The target is a YugN-like family protein from Paenibacillus, possibly a single domain of it: MIIENSGLIGLQSELHHLDDAADKVGFVRWQWEYYRATYDLKLTDRTTSSDYFLRLNTRAVEGKLESAHAVLNIEAVYIGRATFPHGLDYESPIPKHILEAAEQKLQQLKSLLA

The starting binder is a nanobody of 118 residues: EVQLVESGGGLVQPGGSLRLSCTASGMTLSHRIVGWYRQAPGNQRELAATIDALSLTYYADSVKGRFTISRDKNTVYLQMNSLKPEDTAVYYCHLLVDFGPGDRYDYWGQGTQVTVSS

Co-folded model of the target and the binder:
């Protein structure tokens, strides 16, 4: 599922600031290399024992991710069902309470990056 | 261009050990989802082991306790102990990069043959 109205898309932040803000909300920098990173937050649906990940897709617009002062742009926000052992299933429906929790986390992150 | 190269396959007796290696060019294997898949003749390719971007490991039930996946910066290893004839297969290194829908890439090596027979 693509989350289009988070208010995060197009925000830019230095890597160190984004890492700190993301960590405070519960995101972990997951996949990353010189120019791209995902930030993932796990949401568990206890009624089905399914796990969902809220994912920020970011790209360096200045510098490389080896530098704390690299500038990252948030390009997209996704939520998907965890598929063991592979990546996310972006096609499965997202339970309403999981989507609401994800939106709360995104607003918390937005306030920290403002 | 991303290329994966496997090595360390061979012929071994039941109960023996082998260590497979996967190296990449054009991309580092750090902070990546890397797996070892295997394909026996006449069968579909199946997952044996995977290591995720935070180095958490996952194993198929058929290899759990006998195989160990690990990662050095640019190399992913599969240590295979207590090998059985049913472990005979071509073993493939797999790299998954998943940044979102329509932004997912699967990379495969050429494979390395593992043969377990007396």
């Amino acid at each position: 599922m693509i989350i289009e109205n988070s208010g995060l898309i197009g925000l830019q932040s230095e890597l160190h600031h984004l890492d700190d803000a993301a960590d405070k909300v519960g995101f972990v920098r997951w996949q990353w290399e010189y120019y791209r990173a995902t930030y993932d937050l796990k949401l568990t649906d206890r009624t089905t024992s399914s796990d969902y990940f809220l994912r920020l897709n970011t790209r360096a617009v200045e510098g490389k991710l080896e530098s704390a002062h690299a500038v990252l742009n948030i390009e997209a926000v996704y939520i998907g069902r965890a598929t063991f052992p592979h990546g996310l299933d972006y096609e499965s429906p997202i339970p309403k309470h999981i989507l609401e929790a994800a939106e709360q986390k995104l607003q918390q992150l937005k306030s920290l990056l403002a | 261009e991303v290329q994966l190269v496997e090595s360390g396959g061979g012929l071994v007796q039941p109960g023996g050990s082998l260590r497979l290696s996967c190296t990449a060019s054009g991309m580092t294997l750090s902070h990546r989802i890397v797996g070892w898949y295997r394909q026996a003749p006449g069968n579909q390719r199946e997952l044996a082991a995977t290591i995720d971007a935070l180095s958490l490991t996952y194993y198929a039930d058929s290899v759990k306790g006998r195989f160990t996946i690990s990662r050095d910066k640019n190399t992913v290893y599969l240590q295979m102990n207590s090998l059985k004839p049913e472990d005979t297969a071509v073993y493939y290194c797999h790299l998954l990069v998943d940044f979102g829908p329509g932004d997912r890439y699967d990379y495969w090596g050429q494979g390395t043959q593992v043969t377990v027979s007396s």

Residues are numbered sequentially along each chain, not by an antibody scheme. All structures and effects described here come from computation, with no experiment behind them.

In the starting model, His31 and Arg32 of the binder's CDR1 lie against the target's Trp32 and Glu33. Asp52, Ala53 and Leu54 of CDR2 gather around the target's Trp30, while the binder's Leu47, Thr50, Tyr58 and Leu96 meet the target loop running from Phe84 to His86. CDR3 reaches across the target's strands, where its Phe99 covers Arg36 through Thr38 and its Asp98 and Asp103 pair with Arg55 and Arg36, respectively. Each step mutates the best design so far, called the template, and is compared with it.

What happens with Arg32Asn in CDR1? Predicted binding is essentially unchanged, so the starting design remains the template. The long arginine lies against the target's Glu33, whereas the shorter, neutral asparagine only grazes the target's Gln31. Giving up a positive charge beside a glutamate costs little, which suggests that this pairing contributes little.

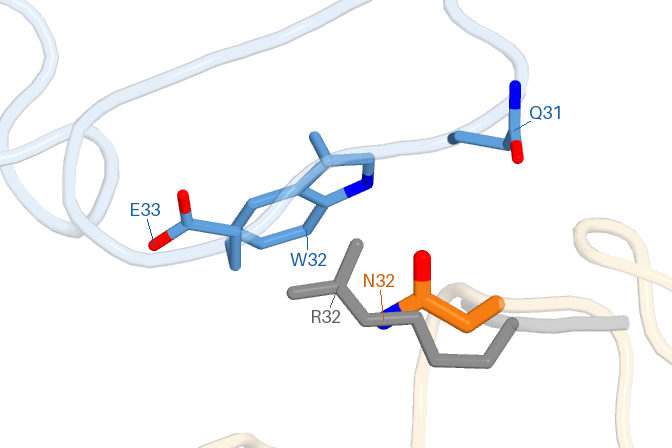
Arg32Asn near the target's Gln31, Trp32 and Glu33, with the old side chain gray, the new one orange and target residues blue. These views use one predicted model apiece and draw its polar contacts as dashes; the text follows the consensus of the predictions, so the two can differ.

How do Asp52Tyr in CDR2 and Phe99Leu in CDR3 fare together? The pair is predicted to destabilize the complex and is dropped. Tyr52 keeps the contact with the target's Trp30 and also reaches its Phe84. Leu99 gains a backbone hydrogen bond to the target's Asn57, but of the broad patch that the phenyl ring covered (Arg36, Ala37, Thr38 and Asn57), it rests only on Thr38. That reduced coverage is a plausible cause, although the two mutations cannot be judged separately.

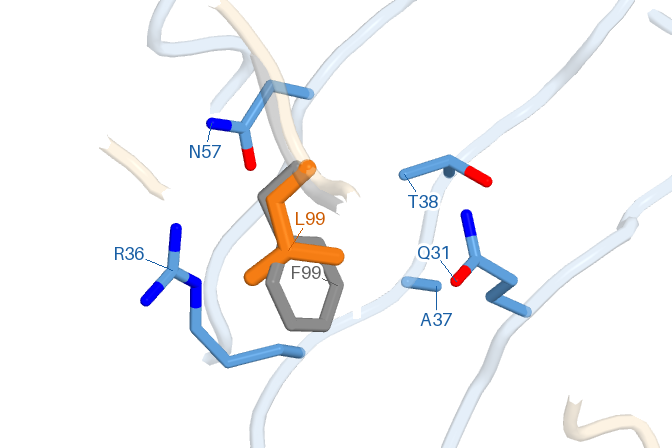
Phe99Leu with the target's Gln31, Arg36, Ala37, Thr38 and Asn57.

Can CDR3 take Asp98Asn? This mutation is predicted to be very damaging and is rejected. Aspartate forms a salt bridge with the target's Arg55 and hydrogen bonds to its Tyr90 and the backbone of its Leu88. Asparagine retains only the bonds from the binder's backbone to the target's Gln31 and Arg55. Because the two side chains are so alike in shape, the negative charge is probably what matters.

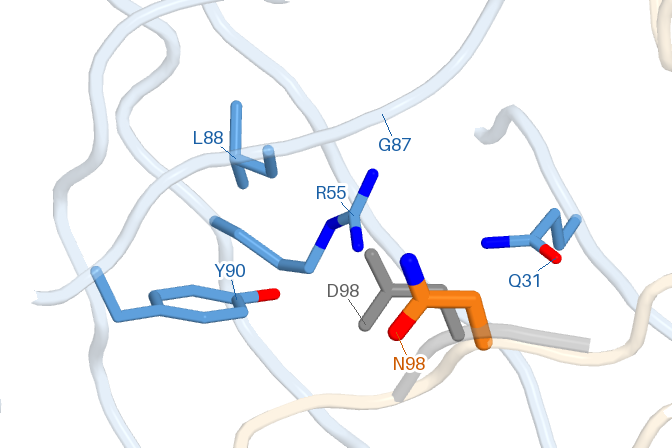
Asp98Asn among the target's Gln31, Arg55, Gly87, Leu88 and Tyr90.

What does Leu96Asn do in CDR3? Predicted affinity increases, and this design becomes the template. Leucine offers a nonpolar contact with the target's His86, whereas asparagine hydrogen bonds to the target's Gln31 through both its side chain and its backbone. The binder's Asp98 loses its own backbone bond to Gln31, but its Arg104 gains a hydrogen bond to the backbone of the target's Leu88. A small amide seems to suit these polar surroundings better than a hydrocarbon does.

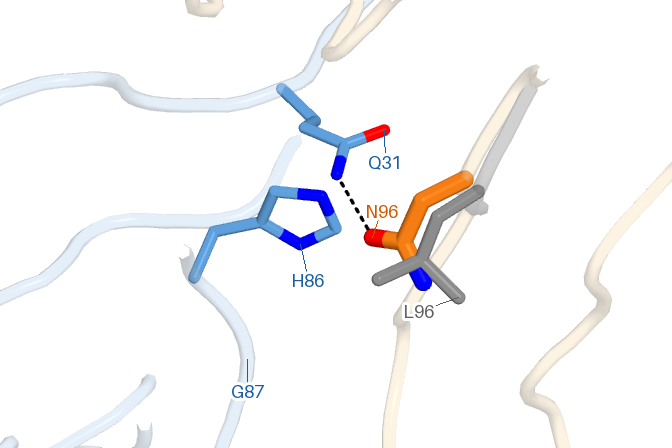
Leu96Asn beside the target's Gln31, His86 and Gly87.

With Asn96 in place, what is the effect of Ala53Pro in CDR2? It is predicted to stabilize the complex and is carried forward. Proline touches the same target residues as alanine, Trp30 and Gln31. Nearby, the binder's His31 gains a hydrogen bond to the target's Trp32, while the binder's Ile33 loses touch with Trp30 and Gln31. Proline restricts the backbone, so it may hold CDR2 in a shape that fits this surface.

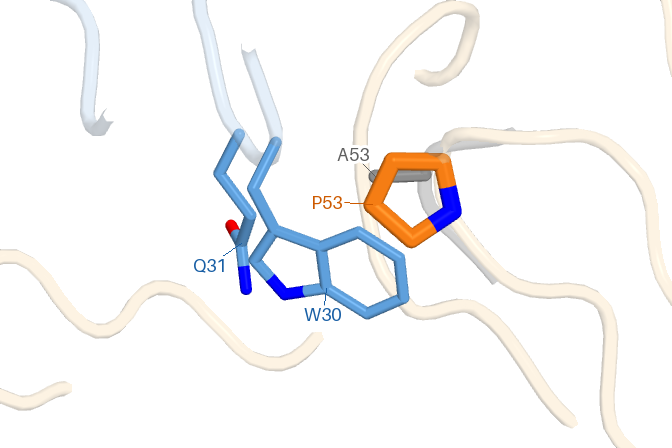
Ala53Pro against the target's Trp30 and Gln31.

Does Asp103Glu in CDR3 make a difference? It is predicted to be tolerated without a clear gain, so the template keeps aspartate. Either acid forms a salt bridge with the target's Arg36. Arginine is long and flexible, which probably lets it meet a carboxylate at either reach.

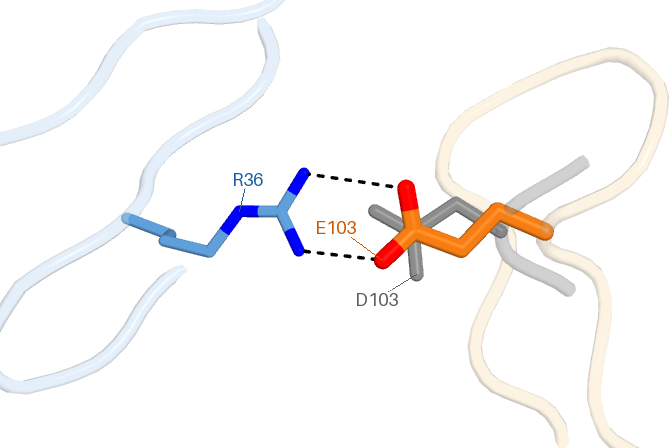
Asp103Glu and the target's Arg36.

What comes of Asp98Trp in CDR3? Predicted binding is sharply reduced, and the mutation is discarded. The salt bridge to the target's Arg55 and the hydrogen bond to its Tyr90 disappear, and the large indole only brushes those residues and their neighbors. The binder's Asn96 also loses its side-chain bond to the target's Gln31. Bulk appears to be no substitute for charge at this site.

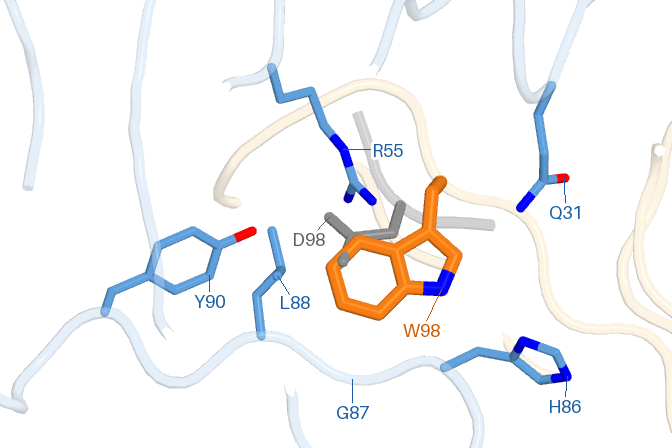
Asp98Trp with the target's Gln31, Arg55, His86, Gly87, Leu88 and Tyr90.

How does the complex respond to Pro53Tyr in CDR2? This step is expected to hurt badly, and proline stays. The binder settles into a different position, with Tyr53 leaving the target's Trp30 and Gln31 for its Phe53, Ala82, Gly87 and Leu88, and hydrogen bonding to the backbone of its Thr83 and Gly87. Meanwhile the binder's His31 parts from the target's Trp32. The ring is probably too large for the original site, and its new contacts do not make up for the move.

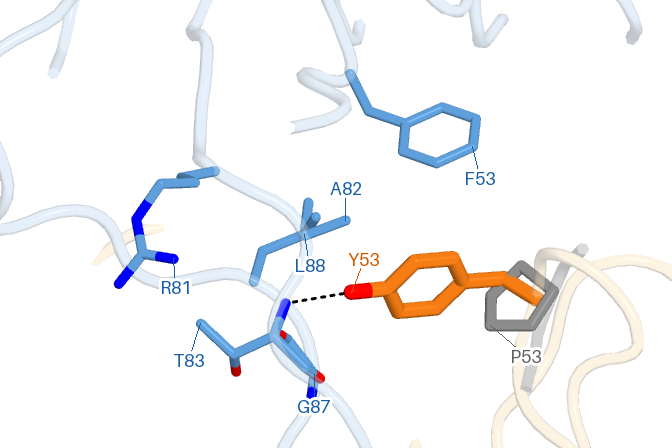
Pro53Tyr, with the old binder laid onto the new pose, near the target's Phe53, Arg81, Ala82, Thr83, Gly87 and Leu88.

What about Gly100Thr in CDR3? Predicted affinity decreases steeply, so the template is left alone. Glycine makes only glancing contact with the target's Tyr78 and Tyr90. Threonine sits against the target's Asn57 and Tyr78, but the binder's Asn96 loses its backbone bond to the target's Gln31. The loop may depend on glycine's small size or its freedom to adopt unusual backbone angles.

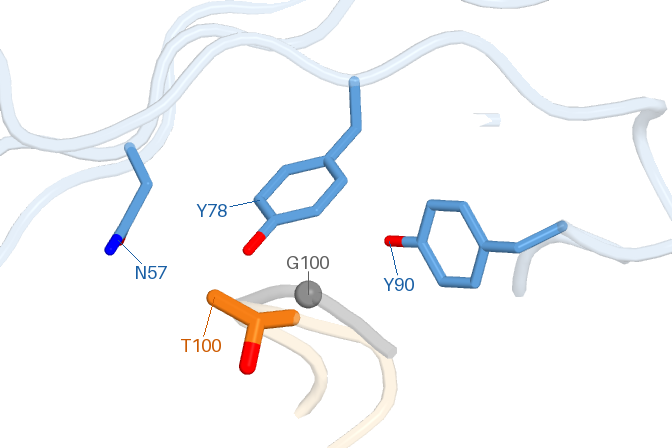
Gly100Thr near the target's Asn57, Tyr78 and Tyr90.

What follows from combining Ile33Leu in CDR1 with Gly100His in CDR3? Together they are predicted to destabilize the complex severely, and neither is kept. Leu33 touches the target's His86 as isoleucine did, and His100 leans on the target's Tyr78, but the binder as a whole is repositioned. Losing the glycine would be consistent with the previous step, though a contribution from Leu33 cannot be excluded.

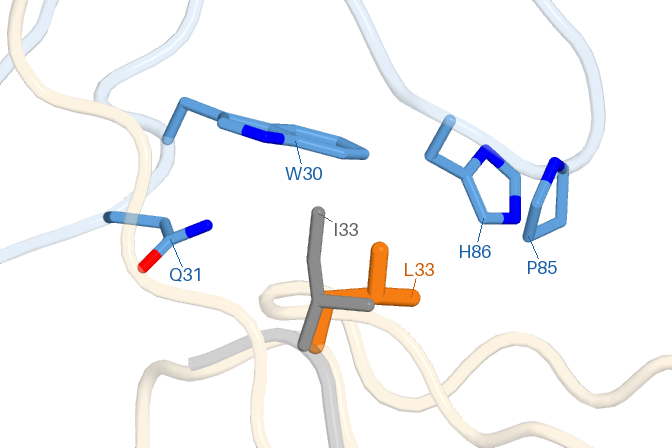
Ile33Leu with the target's Trp30, Gln31, Pro85 and His86.

How does Val97Arg in CDR3 turn out? Its predicted effect is about neutral, and valine is retained. Valine scarcely reaches the target's Gln31, while arginine extends to form a salt bridge with the target's Glu33. That also brings its positive charge close to the target's Arg36, and the binder's Asp98 loses its backbone bond to the target's Arg55. Gains and costs may simply cancel on this patch of mixed charge.

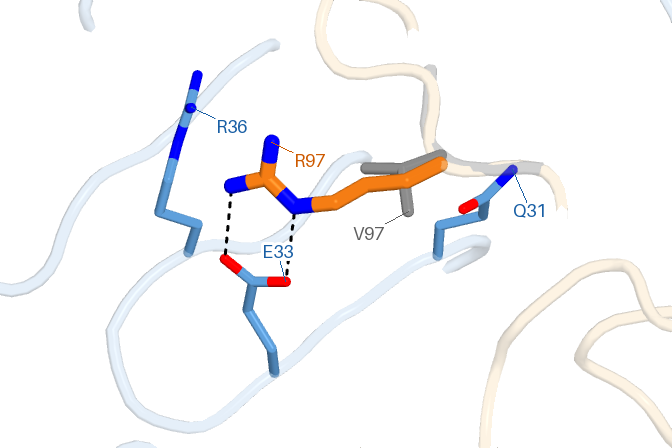
Val97Arg near the target's Gln31, Glu33 and Arg36.

What does Asp98Pro mean for CDR3? It is expected to hurt greatly and is not adopted. Proline touches the target's Thr38 but gives up the salt bridge and backbone bond to its Arg55, along with the hydrogen bond to its Tyr90. Proline has neither a charge nor a backbone NH to offer. As with asparagine and tryptophan, the missing carboxylate is the likely common cause.

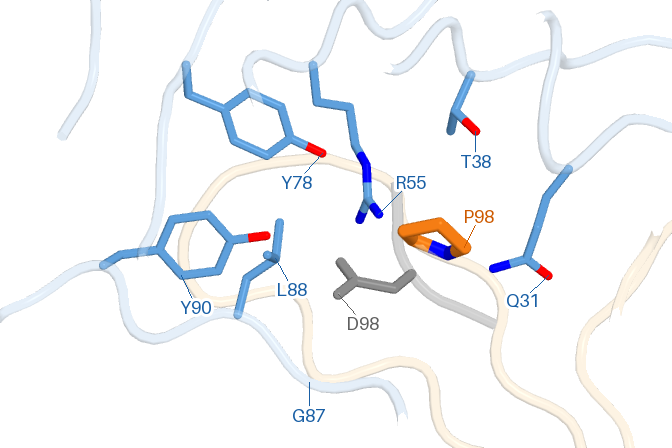
Asp98Pro among the target's Gln31, Thr38, Arg55, Tyr78, Gly87, Leu88 and Tyr90.

How does Pro53Thr perform in CDR2? Predicted binding is greatly reduced, so the template again keeps proline. Threonine maintains contact with the target's Trp30 and Gln31 and even adds a hydrogen bond to the Trp30 backbone. However, the binder's Asn96 loses its hold on the target's Gln31 and His86. Proline's compact, rigid ring may matter for the placement of neighboring loops, which a local hydrogen bond cannot replace.

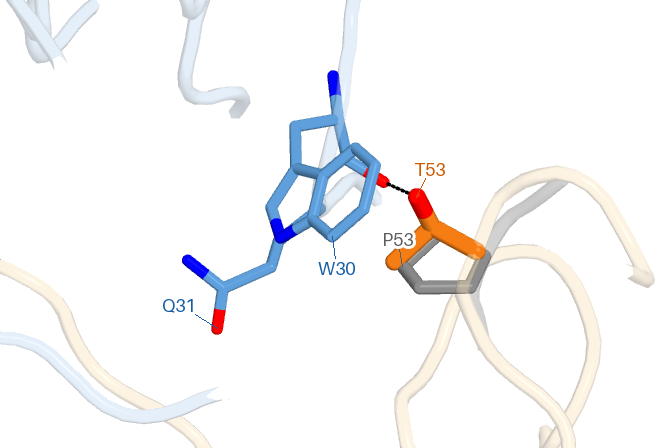
Pro53Thr beside the target's Trp30 and Gln31.

What happens when CDR1 receives both Thr28Pro and Arg32Gln? The pair is predicted to be advantageous, and both mutations enter the template. Thr28 hardly reaches the target's Tyr34, whereas Pro28 nestles against both Glu33 and Tyr34. Gln32 trades arginine's contact with the target's Glu33 for hydrogen bonds to its Gln31 and the backbone of its Trp32, although the binder's Asn96 loses its side-chain bond to Gln31. Closer packing and a well-placed amide could each help, but neither is tested alone.

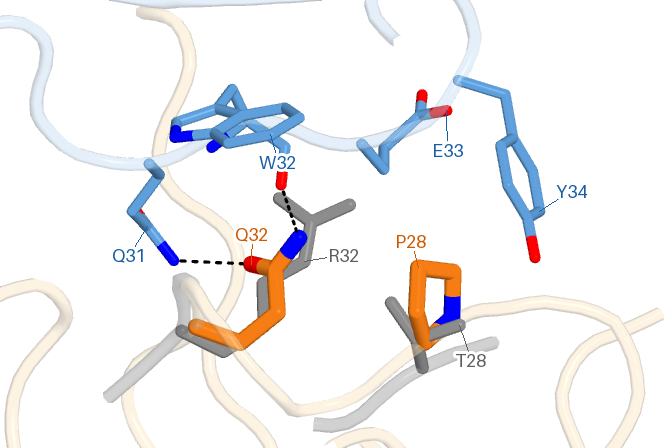
Thr28Pro and Arg32Gln with the target's Gln31, Trp32, Glu33 and Tyr34.

On this template, what is the result of Gly100Met in CDR3? It is predicted to be damaging, and glycine stays. Methionine reaches the target's Ala76 and Tyr78 and makes a backbone hydrogen bond to Tyr78, while the framework's Leu47 loses contact with the target's Pro85. The added contacts do not explain the decline. As with threonine and histidine, giving this position a side chain may disturb the loop's preferred shape.

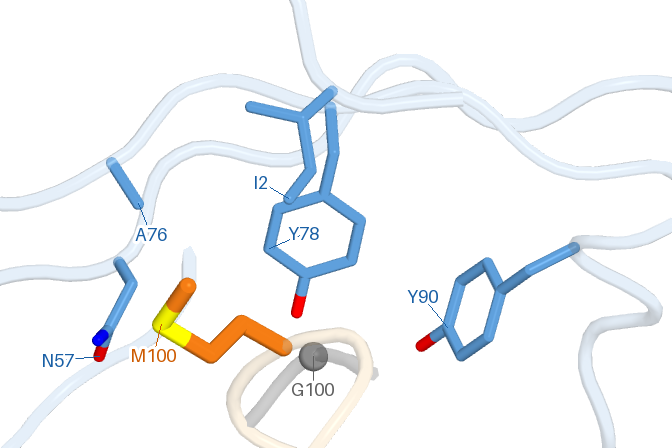
Gly100Met with the target's Ile2, Asn57, Ala76, Tyr78 and Tyr90.

Does Asp52Thr in CDR2 matter? Predicted affinity stays about level, and the mutation is not carried forward. Threonine lies against the target's Trp30 as aspartate does and also reaches its His86, while the binder's Leu47 slips away from the target's Pro85. Asp52 forms no salt bridge with the target, which may be why its charge is dispensable.

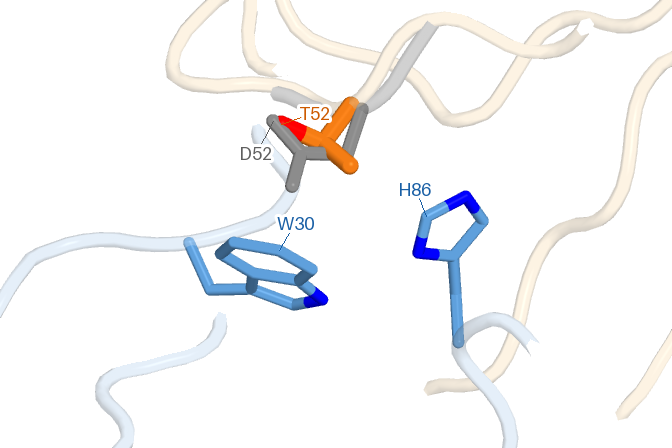
Asp52Thr next to the target's Trp30 and His86.

And what of Tyr58His in CDR2? It is predicted to be tolerated but no better, so tyrosine remains. Both rings rest against the target's Phe84, suggesting that a smaller aromatic face suffices and that the tyrosine hydroxyl adds little.

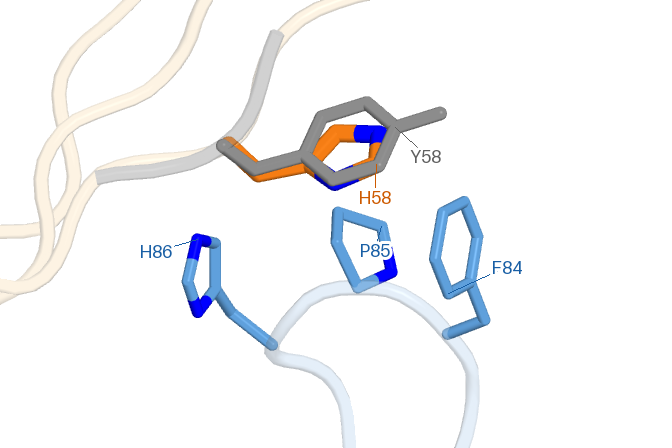
Tyr58His near the target's Phe84, Pro85 and His86.

The best design overall carries Thr28Pro, Arg32Gln, Ala53Pro and Leu96Asn. Its predicted binding is far better than that of the start, and its interface is modelled with confidence.

Its sequence is: EVQLVESGGGLVQPGGSLRLSCTASGMPLSHQIVGWYRQAPGNQRELAATIDPLSLTYYADSVKGRFTISRDKNTVYLQMNSLKPEDTAVYYCHLNVDFGPGDRYDYWGQGTQVTVSS

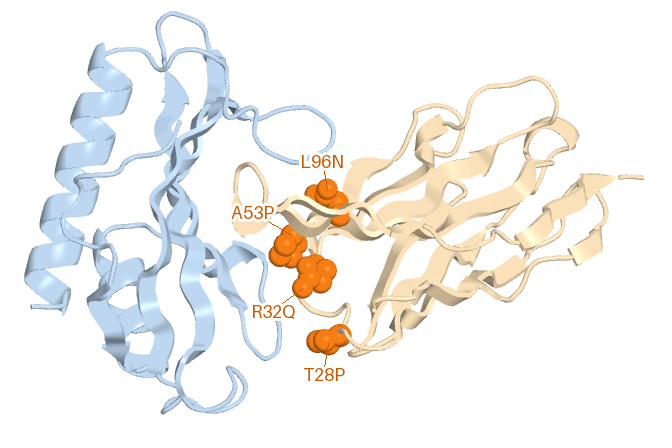
The whole final complex, with the target pale blue, the binder pale orange and the side chains that differ from the start as orange spheres.

For this target, the predictions favor an aspartate at binder position 98, pairing with the target's Arg55 and hydrogen bonding to its Tyr90 and Leu88 backbone. Around it in CDR3, they favor asparagine at 96 beside the target's Gln31 and His86, glycine at 100, and either acid at 103 facing the target's Arg36. Phenylalanine at 99 is worth keeping over the target's Arg36 to Thr38, though it is only replaced alongside another mutation. In CDR2, proline at 53 suits the target's Trp30 and Gln31, while 52 accepts aspartate or threonine and 58 accepts tyrosine or histidine. In CDR1, proline at 28 and glutamine at 32 are favored together along the target's Gln31 to Tyr34.

The predictions argue against removing the charge at binder position 98, adding a side chain at 100, or putting tyrosine or threonine at 53. Extra contacts are not enough by themselves: a new hydrogen bond or salt bridge brings no predicted gain here when it comes with a nearby like charge or unsettles the interactions that hold CDR3 in place.